Client: My target is a bacterial BrnT family toxin: MAKARFEWDSKKDQENQRKHGVSFAKAQFAFADPDRVIAEDFSHSSSERRYYCFGWVEGGVMTVRFTYRDDLIRIFGAGYWRKGKETYERERPIHGRTSRKAEGRS

The starting minibinder is: MLTPEEILEKADKLAKSKDWAKELDKLFKKYSLEQLYEVEEVIKARGTSKYIKVDIILQAEILRKRQ

How does it sit?

Consultant: Mainly through its fourth helix. Binder T48, I52, D55 and I56 gather around target Y68, while A60 and L63 cover target F31, F6 and F29. From the second helix, W20 touches target I38. All structures and binding effects here are computed, and only experiments could confirm them.

Client: The first trial is I to K at position 56, which rests against target Y51, F66 and Y68. Should it keep, gain or lose binding?

Consultant: It is likely to lose a great deal, and no reliable pose emerges. Burying a charge among aromatic rings is probably costly.

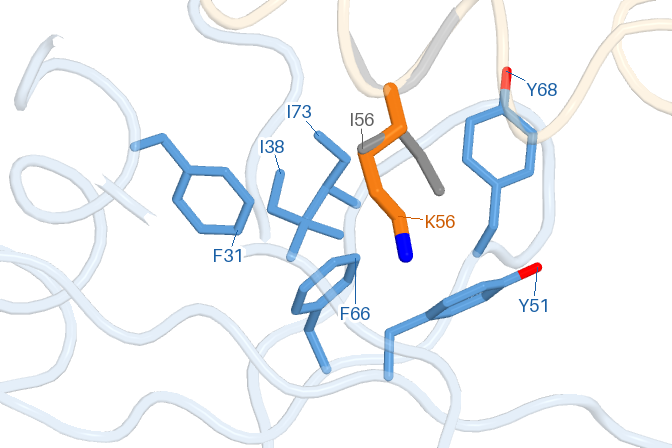
I to K at position 56, overlaid on the earlier pose, with the old side chain gray, the new orange, and target residues including Y51, F66 and Y68 blue. Each close-up shows one of several predicted models, with close polar atoms joined by dashes; only those that persist from model to model count as bonds in the text.

Client: How do I to R at position 52 and A to V at position 60 compare with the baseline? The originals touch target Y68 and F31, respectively.

Consultant: The pair probably underperforms it. R52 hydrogen-bonds to target Y51 but nears target R49, and V60 adds target R36. Repulsion or crowding could be responsible.

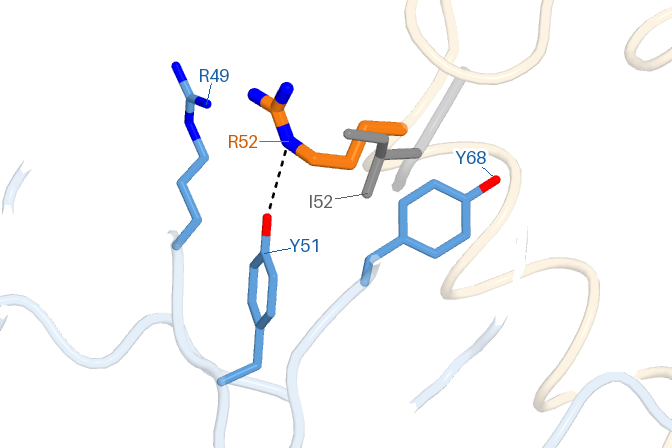
I to R at position 52, beside target R49, Y51 and Y68.

Client: Binder E40 pairs with target R5, and I57 grazes target R36 and I38. Which way does affinity move with E to L at position 40 and I to D at position 57?

Consultant: Downward, by prediction. The binder docks differently, with L40 on target Q28 and F29 and D57 lacking a steady partner. Losing the salt bridge may contribute.

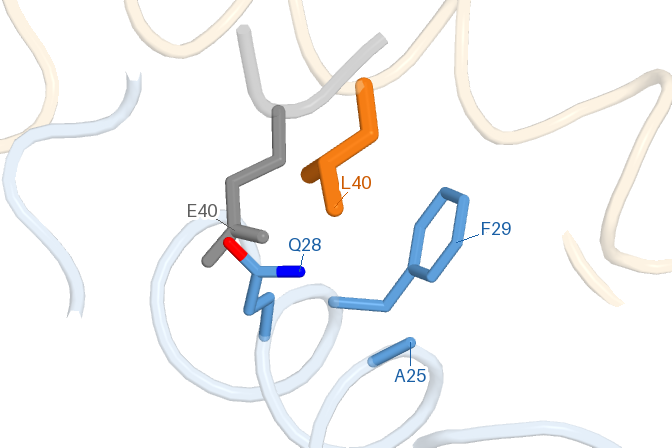
E to L at position 40, with the old binder overlaid on the new pose near target Q28 and F29.

Client: T48 touches target Y68 and hydrogen-bonds to target D71. How would you describe the impact of T to I at position 48?

Consultant: Strongly positive, most likely, and this becomes the baseline. I48 lies against both residues without the hydrogen bond, suggesting that nonpolar packing suits this spot.

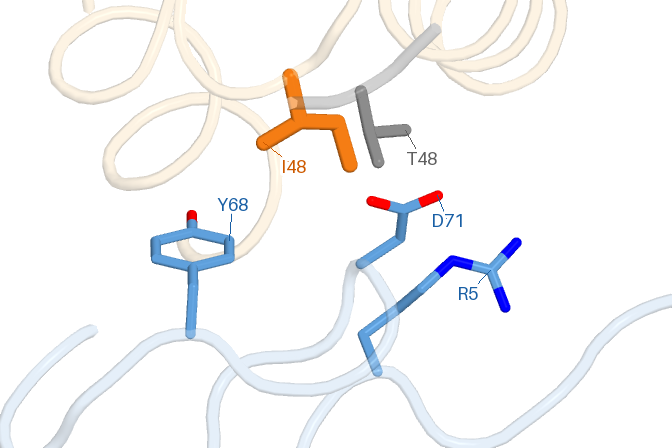
T to I at position 48, beside target Y68 and D71.

Client: Do I to V at position 57 and L to T at position 63 leave binding intact? I57 skims target R36, while L63 meets target F6, Q28 and F29.

Consultant: No, predicted binding is badly impaired, with no dependable pose. Threonine may be too small and polar for that aromatic patch, though neither substitution is tested alone.

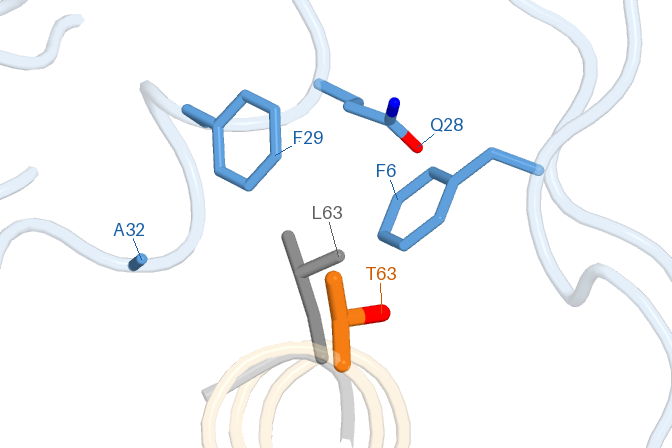
L to T at position 63, overlaid on the earlier pose near target F6, Q28 and F29.

Client: Binder E40 and Q59 both contact target R5, and Q59 also reaches target F6 and I73. Briefly, what's the effect of E to Q at position 40 with Q to W at position 59?

Consultant: Very negative, as modelled, leaving the pose uncertain. The missing charge, the bulky ring or both could explain it.

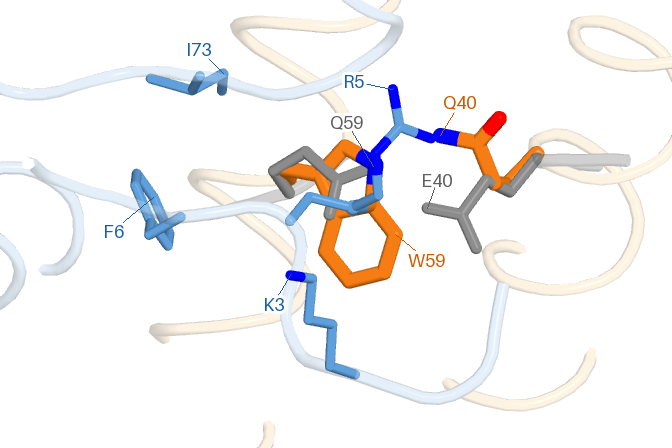
E to Q at position 40 and Q to W at position 59, near target R5, F6 and I73.

Client: I56 sits against target F31, I38, F66 and Y68, and L63 against target F6, Q28 and F29. Would I to L at position 56 with L to F at position 63 keep, gain or lose binding?

Consultant: Expect a large loss. L56 trades target F31 for I73, and F63 keeps the same partners. Such similar contacts don't explain the drop.

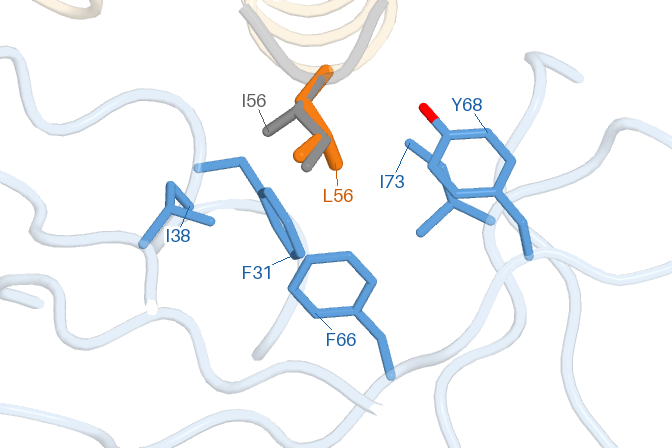
I to L at position 56, among target F31, I38, F66, Y68 and I73.

Client: W20 leans on target I38, and K22 brushes target D35. Evaluate W to F at position 20 with K to E at position 22.

Consultant: It probably falls far below the baseline, and no convincing pose appears. The smaller ring may pack less well, or glutamate may repel nearby target acids.

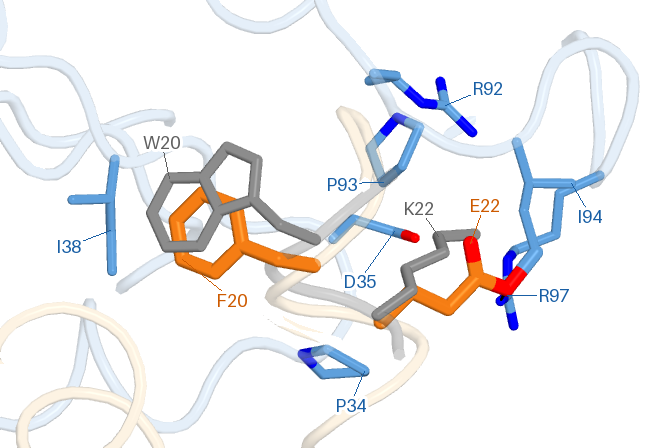
W to F at position 20 and K to E at position 22, near target D35 and I38.

Client: Where does affinity go with I to T at position 48 and I to Q at position 52? I48 touches target Y68 and D71, and I52 target Y51 and Y68.

Consultant: Upward, by prediction, making this the baseline. T48 regains its hydrogen bond to target D71. Q52 keeps both tyrosine contacts and hydrogen-bonds to target Y51, while W20 shifts onto that ring and K22 pairs with target E91. Only Q52 now differs from the start, so it earns the credit, plausibly by combining packing with an uncharged hydrogen bond.

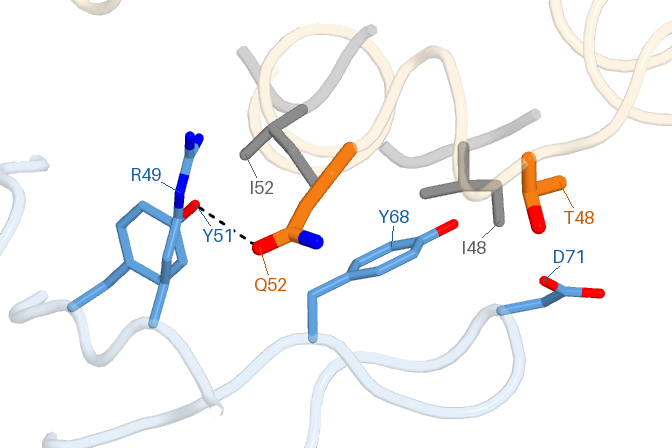
I to T at position 48 and I to Q at position 52, beside target Y51, Y68 and D71.

Client: Q59 now rests on target R5. What impact does Q to Y at position 59 have?

Consultant: Negative, most likely. Y59 adds target F6 and I73, but T48 loses its hydrogen bond to target D71. Accommodating the ring may nudge the helix.

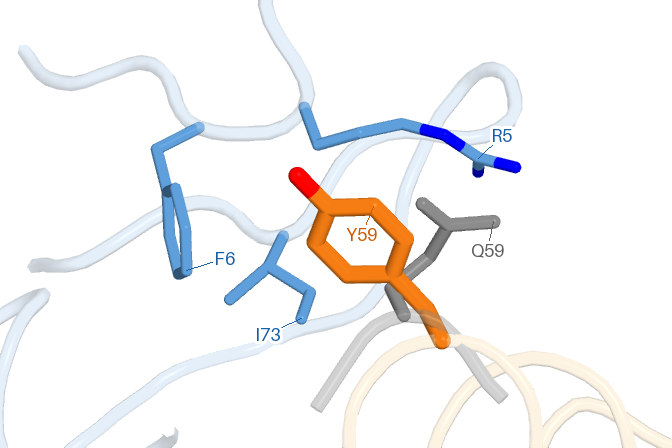
Q to Y at position 59, beside target R5, F6 and I73.

Client: Does K to R at position 22, the salt bridge partner of target E91, leave binding intact?

Consultant: Yes, essentially untouched in the prediction, so the baseline keeps lysine. R22 hydrogen-bonds to the backbone of target E91 instead, apparently an even trade.

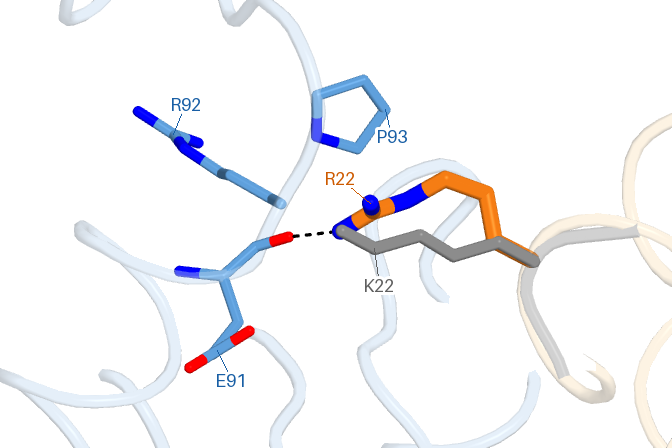
K to R at position 22, near target E91, R92 and P93.

Client: W20 and Q52 both engage target Y51. In short, what's the effect of W to V at position 20 with Q to M at position 52?

Consultant: Strongly negative, as computed. V20 makes no lasting contact, and M52 packs without the hydrogen bond. Either loss could matter.

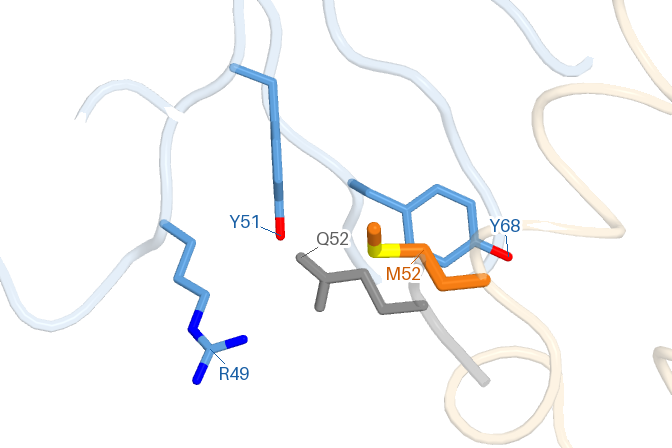
Q to M at position 52, beside target R49, Y51 and Y68.

Client: Is Q to F at position 52 alone, against target Y51 and Y68, expected to keep, gain or lose binding?

Consultant: It is likely to lose heavily. F52 touches both tyrosines, but the hydrogen bond disappears and W20 leaves target Y51. Hydrophobic bulk seems a poor replacement for the amide.

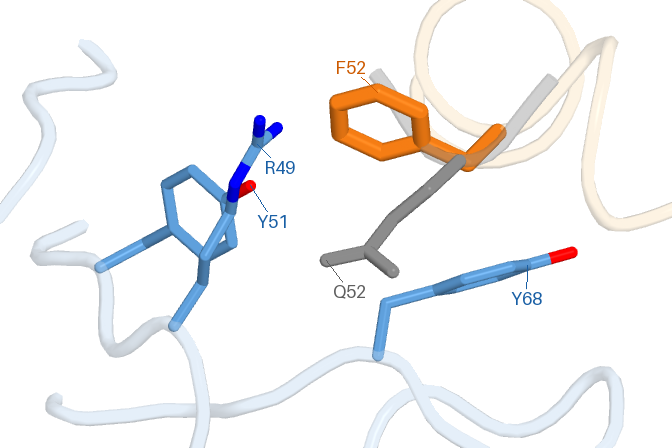
Q to F at position 52, beside target R49, Y51 and Y68.

Client: T48 hydrogen-bonds to target D71, and Q59 lies along target R5. How do T to P at position 48 and Q to K at position 59 compare with the baseline?

Consultant: They probably outperform it, and both carry forward. P48 nestles against target Y68 and D71. K59 touches target R5 and I73 and hydrogen-bonds to the backbone of target D71. Proline's nonpolar ring and lysine's reach may both help, but their shares are unknown.

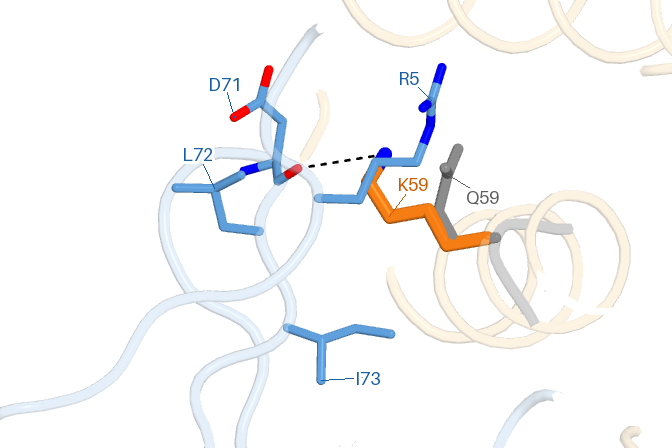
Q to K at position 59, near target R5, D71 and I73.

Client: K59 has those contacts, and R64 touches target A32 and P34. Which way does affinity move with K to N at position 59 and R to M at position 64?

Consultant: Downward, as modelled. M64 keeps the same partners, while N59 hydrogen-bonds to target R5 but loses target D71 and I73. Asparagine may be too short.

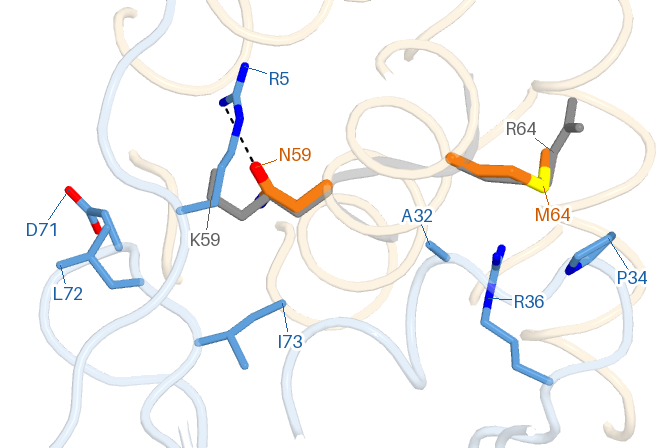
K to N at position 59 and R to M at position 64, near target R5, A32, P34 and D71.

Client: W20 rests on target Y51, and K53 pairs with target E40 near target R49. How would you describe W to V at position 20 with K to D at position 53?

Consultant: Very negative, most likely. D53 forms a salt bridge with target R49 and a hydrogen bond with target Y51, but V20, A21 and K22 lose their contacts. Both trials with V20 show this, hinting that tryptophan anchors the second helix.

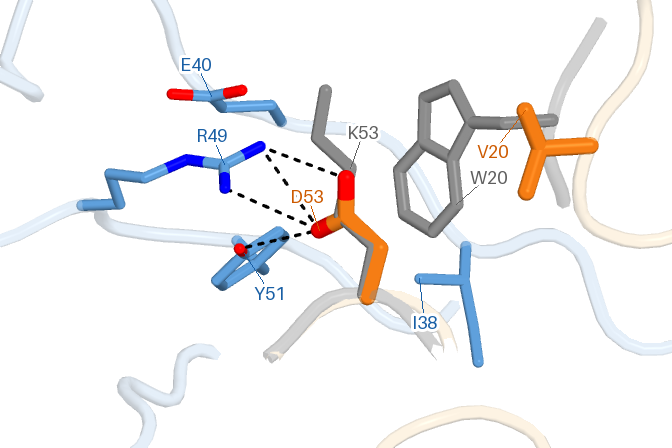
W to V at position 20 and K to D at position 53, near target I38, E40, R49 and Y51.

Client: K29 only grazes target P34. Does K to L at position 29 leave binding intact?

Consultant: Yes, predicted binding is about the same, and the baseline stands. L29 finds no steady partner, so this position looks peripheral.

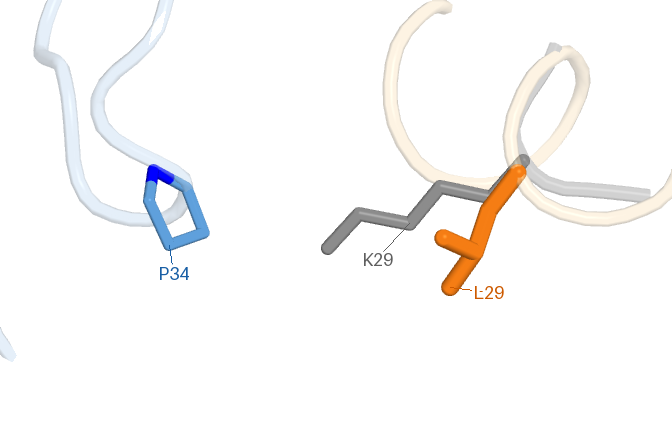
K to L at position 29, near target P34.

Client: Which design ranks best overall?

Consultant: The one carrying P48, Q52 and K59, predicted to bind far better than the start: MLTPEEILEKADKLAKSKDWAKELDKLFKKYSLEQLYEVEEVIKARGPSKYQKVDIILKAEILRKRQ

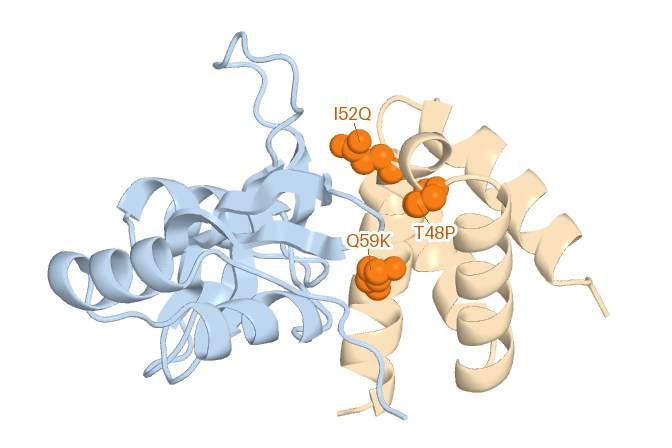
The final complex, with the target pale blue, the binder pale orange, and side chains that differ from the start as orange spheres.

Client: What does this target want from a binder?

Consultant: The predictions favor a fourth helix with I56 and L63 on the target's aromatic patches, and a nonpolar residue at position 48 beside target Y68. They prefer glutamine at position 52, hydrogen-bonding to target Y51, and, alongside P48, lysine at position 59 reaching the target backbone. Binder W20 and the salt bridge from binder E40 to target R5 look worth keeping, although, like L63, they change only in paired substitutions. The predictions argue against a charge at position 56, purely hydrophobic side chains at 52, aromatic rings at 59 and smaller residues at 20.